# Stepwise mutation of a minibinder against a Streptomyces Imm10 protein

The target was an Imm10 family immunity protein from Streptomyces.

Target sequence: MADRSMPYWTIRHVEIREAVPGQTFTVFLLENDGEDARYFDLQRMLAEPGPQEIDLELDSYCIVSESEGVDYGGLAEVTMLPGRLALHFRPEAVEELELPSEEISLGIDPGIDVHELWAGMQRVLTYGNHLKVPAMRFIRPSEGEAAL

Starting binder sequence: QEIDFTKLAGPDDKDPRDKDGKRKIKIVYIKPEKADKVRKSLKKIFGVDLEDDDVFEYFDPEKNARITFDFKDGRVRITKEFEN

Modelled complex:
């Protein structure tokens, strides 16, 4: 079903890399290159969580937003749609990240490599505590839309 | 067990909006339910008693890192900044 609602914002830049070489991996979703740009920074450690991460409940991927809020394991569902990334946050994450809703839809700039983005997101969001890994779905565009 | 705060740096290492390339790391928000574990570790390691609205900072010369503990609203925000 094509969703016609306005996106919360549109991803115009994506960075996928080891932010600290050998230690952390990030998928960074950025609205624009302005100083007040909105963002989601999705991060994981490269090493498995140790006892202190588990004890402090830091044993999942983390999400940082432009609000400077931080949440661990706060995604329940992630869906890639044609031109859209749909995020379903757990209620705790909505409060921690100061989100307007549990359901966030982001537009995707046509210049973004959607398959590279999806692969990076899978790598981050499957890290750590299995109970916090979101359901992840990739919905292919129709043939007409894919041709464009 | 003692918390090794220098190893909590892994997941939160760069603010991409910092275009000057200066490395600042927002490390972790520790939920209120776990803040006492942080307080106990700091008390054991450094002999400090920290309450809400307190800030504690130390420099780790082995890691060349400044680590700041900001206690606010029942949480602890731990920030790690690497020095050159």
């Amino acid at each position: 079903m094509a969703d016609r609602s306005m996106p919360y914002w549109t991803i115009r830049h994506v960075e996928i890399r080891e932010a600290v070489p050998g230690q952390t991996f990030t998928v960074f979703l950025l609205e624009n290159d302005g100083e007040d740009a909105r963002y989601f920074d999705l991060q994981r450690m490269l090493a498995e969580p140790g006892p202190q991460e588990i004890d402090l409940e830091l044993d999942s991927y983390c999400i940082v937003s432009e609000s400077e809020g931080v949440d661990y394991g706060g995604l329940a569902e992630v869906t890639m749609l044609p031109g859209r990334l749909a995020l379903h946050f757990r209620p705790e994450a909505v409060e921690e990240l100061e989100l307007p809703s549990e359901e966030i839809s982001l537009g995707i700039d046509p210049g973004i490599d959607v398959h590279e983005l999806w692969a990076g997101m899978q790598r981050v969001l499957t890290y750590g505590n299995h109970l916090k890994v979101p359901a992840m779905r990739f919905i292919r565009p129709s043939e007409g839309e894919a041709a464009l | 067990q003692e918390i090794d705060f220098t190893k909590l740096a892994g997941p939160d290492d760069k603010d991409p909006r910092d275009k000057d390339g200066k490395r600042k790391i927002k490390i972790v928000y520790i939920k209120p339910e776990k803040a006492d574990k942080v307080r106990k570790s700091l008390k054991k390691i450094f002999g400090v008693d920290l309450e809400d609205d307190d800030v504690f900072e130390y420099f780790d010369p082995e890691k060349n890192a400044r680590i700041t503990f900001d206690f606010k609203d029942g949480r602890v925000r731990i920030t790690k900044e690497f020095e050159n």

All structures and outcomes described here were computed by a structure prediction model, and binding was never measured.

1. The first step combined the binder loop mutations D13K and K14E. Asp13 had rested on target Ala19, and Lys14 lay near the like-charged target Arg17. The modelled interaction was essentially unchanged, so the starting design remained the baseline. Neither new residue made a steady contact, and removing the apparent repulsion brought no net benefit in this pairing.

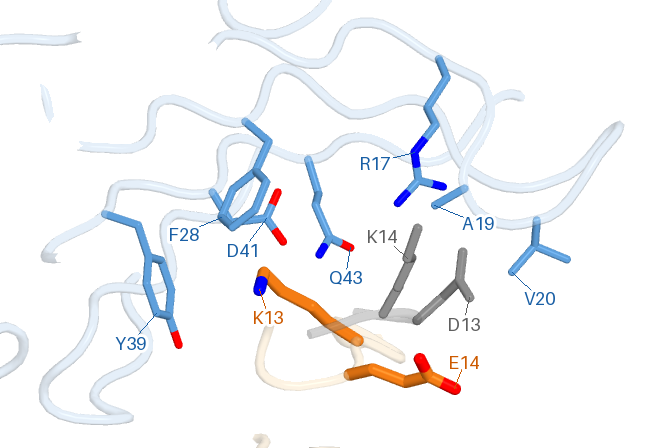
D13K and K14E, with old side chains in gray, new ones in orange, and target residues including Arg17 and Ala19 in blue. These views use one predicted model apiece and draw its polar contacts as dashes; some don't hold up in repeat predictions, and the text doesn't count them.

2. A9L changed a loop alanine that had no steady contact, and V28Y a first-strand valine that lay against target Leu58. The pair came out level in the prediction and was dropped. Binder Leu9 found no partner, while Tyr28 met target Val70 instead, apparently trading one nonpolar contact for another.

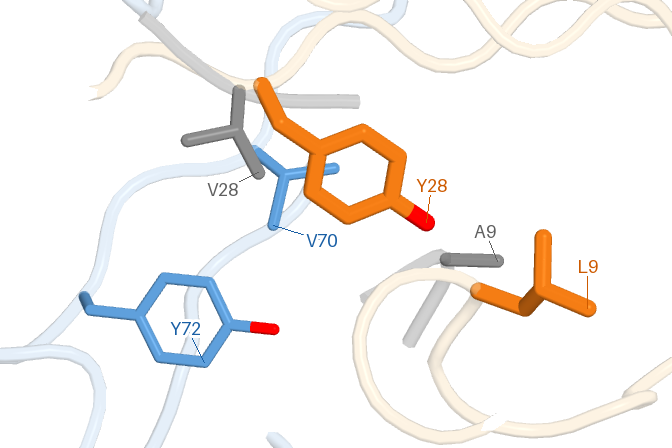
A9L and V28Y with target Val70 and Tyr72, the old binder overlaid on the new pose.

3. E2Y, Y29L and K31R came next. Binder Glu2, in a loop, had grazed target Gln52; strand residue Tyr29 had touched target Val70 and hydrogen-bonded to the Glu68 backbone; and loop residue Lys31 had formed a salt bridge with target Glu57. The calculation showed no clear preference, and the baseline stood. Tyr2 remained peripheral, Leu29 met target Glu96, and Arg31 paired with target Asp71 but approached the positive Lys132. Gains and losses may have cancelled.

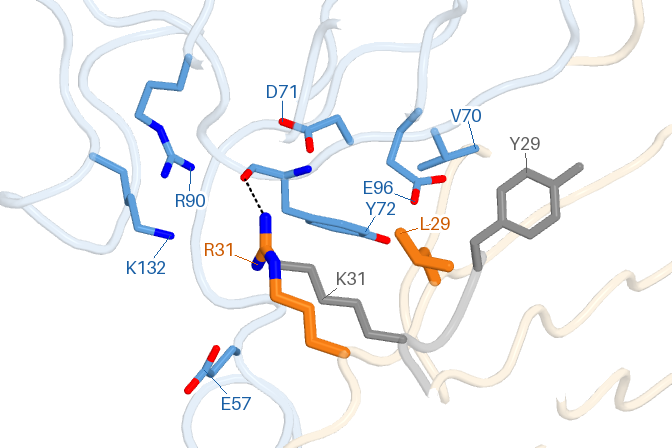
K31R and Y29L among target Glu57, Val70, Asp71, Glu96 and Lys132.

4. The loop mutations A9Q and K14R replaced the binder's unengaged Ala9 and its lysine near target Arg17. The modelled interaction got stronger, and both were carried forward. Gln9 lay against target Met45 and Glu53, with a backbone hydrogen bond to the latter. Arg14 formed a salt bridge with target Glu15, although target Arg17 remained close. Either mutation could have helped by anchoring the loop.

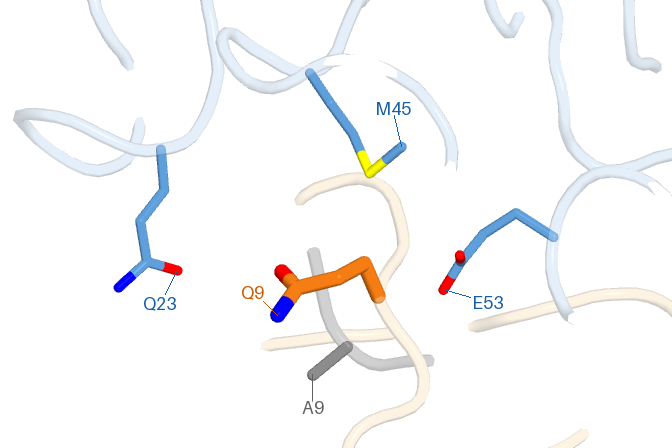
A9Q with target Gln23, Met45 and Glu53, the old binder overlaid on the new pose.

5. K19I altered a loop lysine that by then had no steady contact, and I30M a first-strand isoleucine seated on target Leu56 and Leu58. The prediction hardly moved, and neither was kept. Binder Ile19 stayed unengaged, and Met30 retained only target Leu56, which suggested some tolerance for another hydrophobic side chain there.

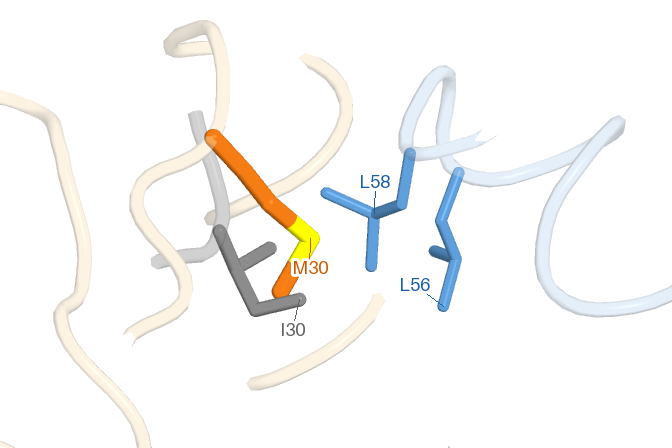
I30M beside target Leu56 and Leu58.

6. L8S and D12R both fell in the binder loop. Leu8 had leaned on target Gln52 and Leu58, while Asp12 touched target Val20 and made a backbone hydrogen bond to Gln43. This variant came out behind in the prediction and was discarded. The pose shifted: Ser8 only brushed the target, Arg12 kept the hydrogen bond but left Val20, and binder Gln9 lost its contact with target Met45 and its bond to Glu53. Serine was plausibly too small and polar to replace leucine, though the charge reversal may also have contributed.

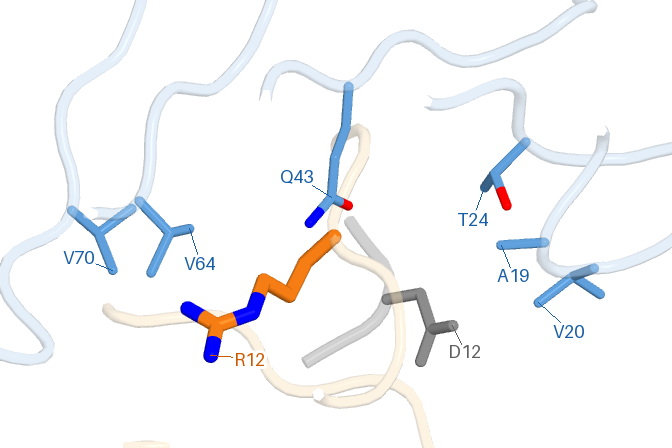
D12R with target residues including Val20, Thr24 and Gln43.

7. L8Y replaced the same leucine on target Gln52 and Leu58, and R14G the loop arginine paired with target Glu15. The calculation disfavored the combination, leaving the baseline in place. Tyr8 reached target Leu56 and Leu58, but Gly14 made little contact, and binder Gln9 again lost its bond to target Glu53. A bulky ring, a flexible glycine or both may have unsettled the loop.

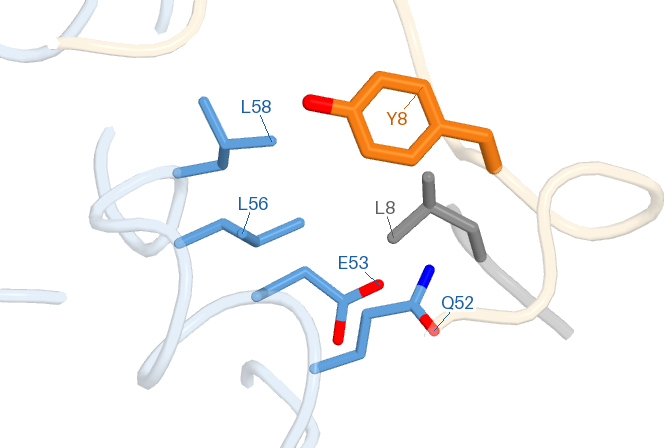
L8Y among target Gln52, Glu53, Leu56 and Leu58.

8. L8R, again at the contact with target Gln52 and Leu58, was paired with K34M. Binder loop residue Lys34 had lain along target Leu56 and Glu57 and hydrogen-bonded to the Asp55 backbone. The modelled interaction became far weaker, and the pair was rejected. The binder could no longer be placed reliably, so no contacts could be read. Putting a charge beside target Leu58 and removing one from an acidic stretch were both plausible causes.

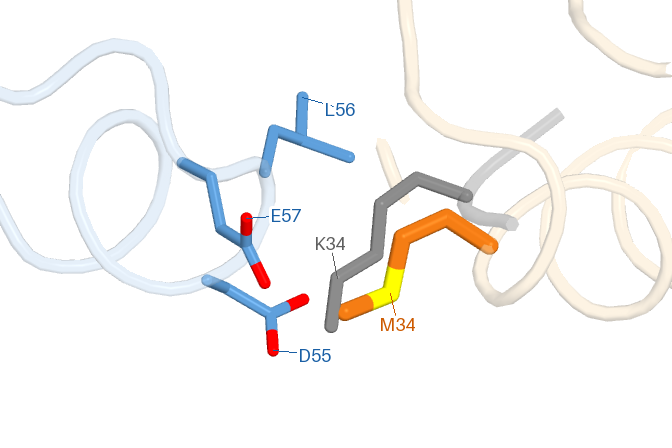
K34M with target Asp55, Leu56 and Glu57.

9. The loop mutations D12I and R14P replaced the aspartate at target Val20 and Gln43 and the arginine bridging to target Glu15. The design tied with the baseline in the prediction and was not adopted. Ile12 only skimmed target Gln43, and Pro14 target Tyr39 and Val64. The contacts did not explain this tolerance, but the Glu15 salt bridge appeared dispensable.

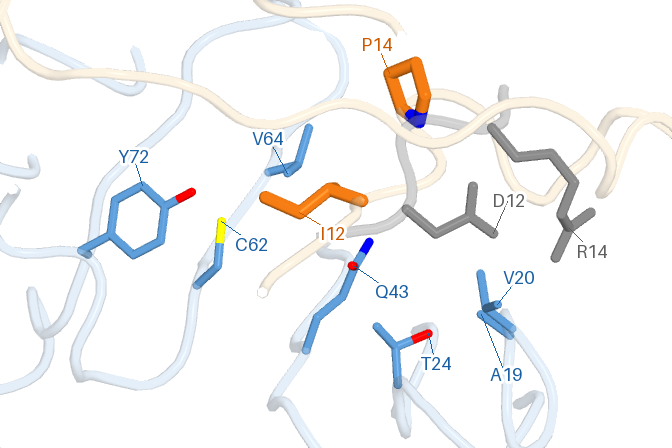
D12I and R14P with target residues including Val20, Gln43 and Val64.

10. In the binder's first strand, I27M changed a residue that grazed target Tyr72, and Y29Q one that rested on target Val70. The pair came out ahead in the prediction and entered the baseline. Both new residues touched Val70, and Gln29 added a backbone hydrogen bond to Tyr72. Closer seating of the strand was a likely reason, although neither mutation was tested alone.

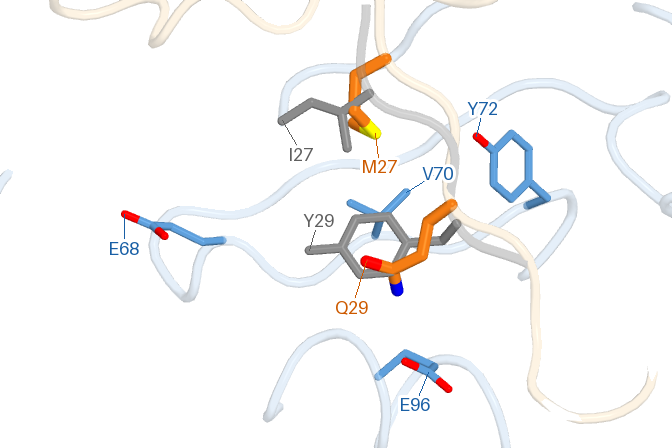
Y29Q and I27M beside target Glu68, Val70, Tyr72 and Glu96.

11. D12I returned alongside I30L, changing the loop contact with target Val20 and Gln43 and the strand contact with target Leu56 and Leu58. The modelled interaction weakened, and the baseline was retained. Both new residues kept these partners, and Ile12 added target Thr24. However, binder Met27 left target Val70, and binder Lys31 lost its salt bridge with target Glu57. Since D12I had been tolerated in step 9, leucine's different branching may have disturbed the strand, but the backgrounds differed.

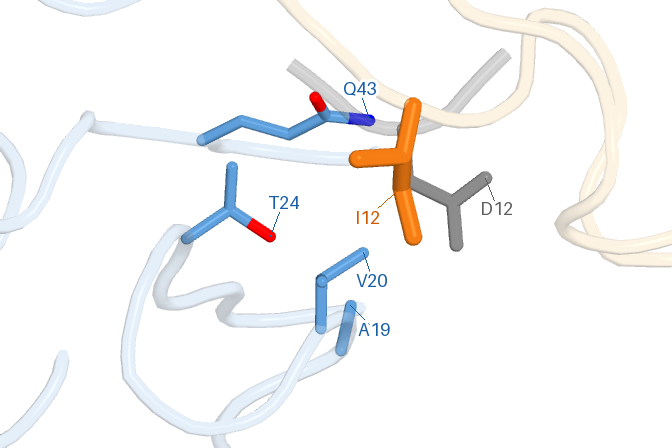
D12I among target Ala19, Val20, Thr24 and Gln43.

12. I30R replaced the strand isoleucine on target Leu56 and Leu58, and K37L a helix lysine salt-bridged to target Asp55. Disfavored by the calculation, the pair was set aside. Arg30 turned to target Asp71 and Glu96, Leu37 had no steady partner, and binder residues 27 to 29 lost their packing against target Val70 and Leu58. Arg30's salt bridge with Asp71 apparently could not offset the lost hydrophobic contacts and Asp55 pairing.

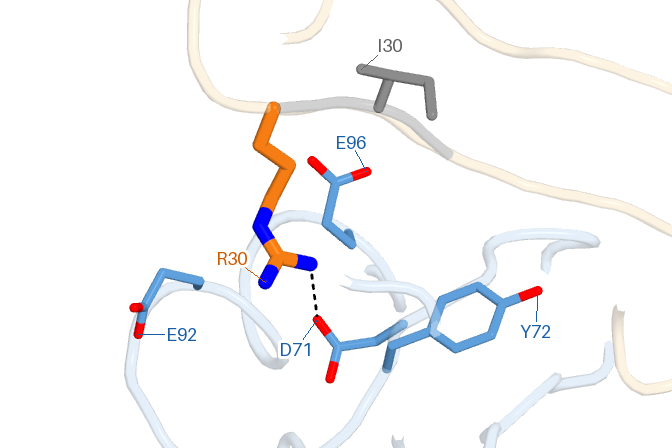
I30R with target Asp71, Tyr72, Glu92 and Glu96, the old binder overlaid on the new pose.

13. K7R changed a loop lysine that brushed target Gln52 and Glu53, and Q29S the strand glutamine that touched target Val70 and bonded to Tyr72. The design fell behind in the prediction and was not kept. Arg7 remained marginal, and Ser29 only grazed target Leu58 and Val70. The glutamine's contacts may have mattered in this background, or arginine may have suited position 7 poorly.

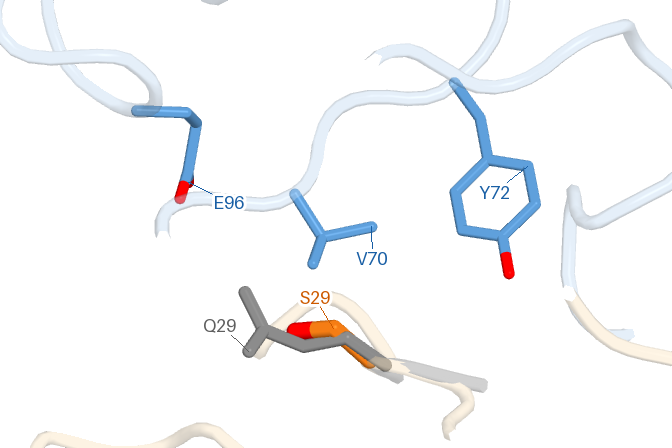
Q29S beside target Val70, Tyr72 and Glu96.

14. D13K, at a loop position then lacking steady contact, was joined by M27I and V28I, at strand positions touching target Val70 and Leu58 respectively. The calculation favored this design, which became the baseline. Lys13 formed a salt bridge with target Glu68, and both isoleucines kept the existing partners. Binder Leu8 gained target Leu56, and Pro11 gained target Val64 and Tyr72, although some other loop contacts lapsed. The charge pair and isoleucine's preference for strands may both have helped; D13K had given neither a bridge nor a gain in step 1.

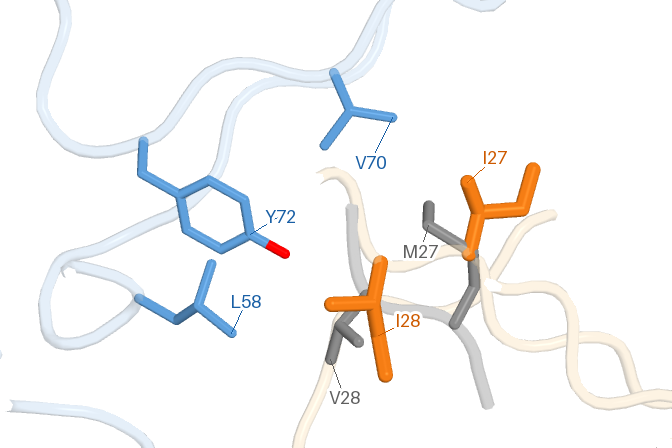
M27I and V28I with target Leu58, Val70 and Tyr72.

15. K13E and R77I altered binder residues that met target Glu68: Lys13 through a salt bridge, and Arg77, in the fourth strand, through a hydrogen bond to its backbone. The modelled interaction got weaker, so both were discarded. Glu13 moved to target Val64, Ile77 made no steady contact, and binder Arg14 lost its bridge to target Glu15. Stripping positive partners from the acidic Glu68 was the likely cost.

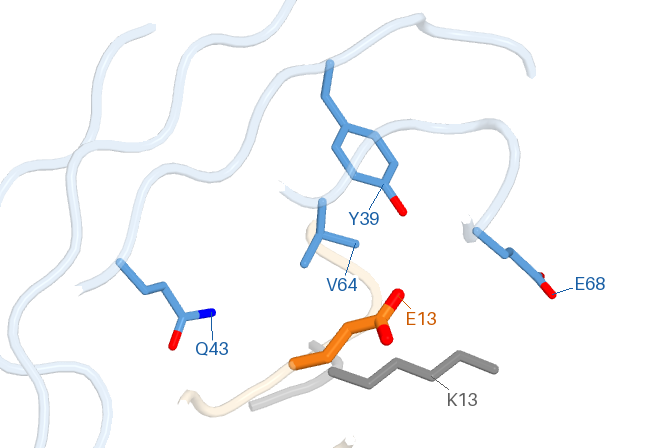
K13E among target Tyr39, Gln43, Val64 and Glu68.

16. K7N was combined with Q29S. Loop residue Lys7 still skimmed target Gln52 and Glu53, while strand residue Gln29 now touched target Val70 and hydrogen-bonded to its backbone and to Glu96. The pair came out ahead in the prediction and was kept. Asn7 and Ser29 made only glancing contacts, which did not explain the gain. The contrast with step 13 pointed to the residue at position 7 or to the changed background.

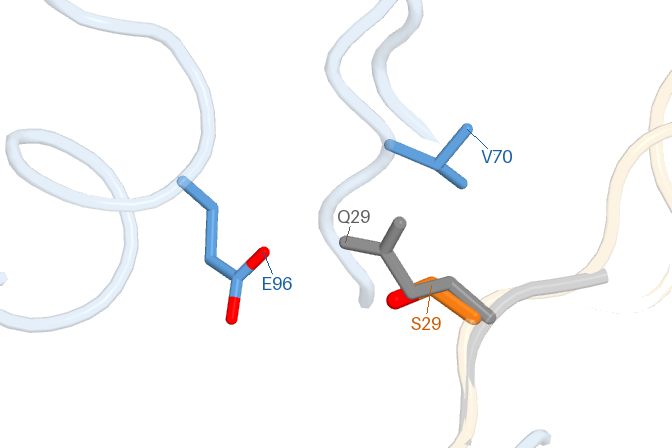
Q29S beside target Val70 and Glu96.

Step 16 gave the best design overall, differing from the start by K7N, A9Q, D13K, K14R, V28I and Y29S. Its modelled interaction was far stronger than the starting design's, and its interface was predicted with confidence.

Final binder sequence: QEIDFTNLQGPDKRDPRDKDGKRKIKIISIKPEKADKVRKSLKKIFGVDLEDDDVFEYFDPEKNARITFDFKDGRVRITKEFEN

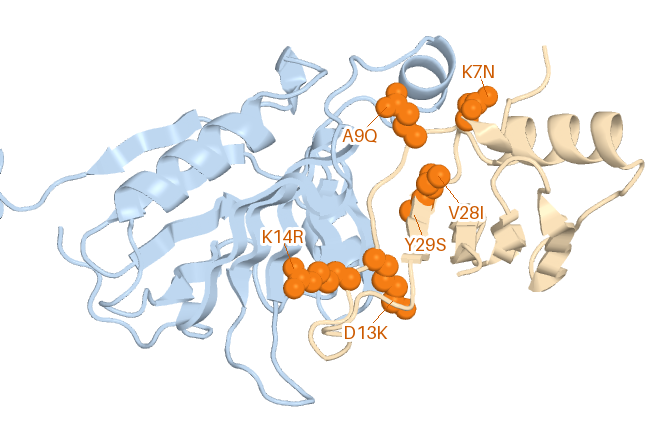
The final complex, with the target in pale blue, the binder in pale orange and side chains that differ from the start as orange spheres.

The predictions favored aliphatic side chains on the target's nonpolar surface: binder Leu8, Ile28 and Ile30 at the patch formed by target Leu56 and Leu58, and Ile27 on target Val70. Around these they favored positive charges facing acidic residues, with binder Lys31, Lys34 and Lys37 along target Asp55 and Glu57, Lys13 and Arg77 at target Glu68, and Arg75 at target Glu96. The binder loop was further held by Gln9 at target Met45 and Glu53, Pro11 at target Cys62 and Val64, and Asp12 at target Thr24 and Gln43. Small polar residues sufficed at binder positions 7 and 29.

The changes to avoid, according to the predictions, were replacing binder Leu8 with a small polar, aromatic or charged residue, putting a charge at position 30, and removing the positive side chains facing target Asp55, Glu57 and Glu68. Because every step combined mutations, each of these single-position preferences remained an inference.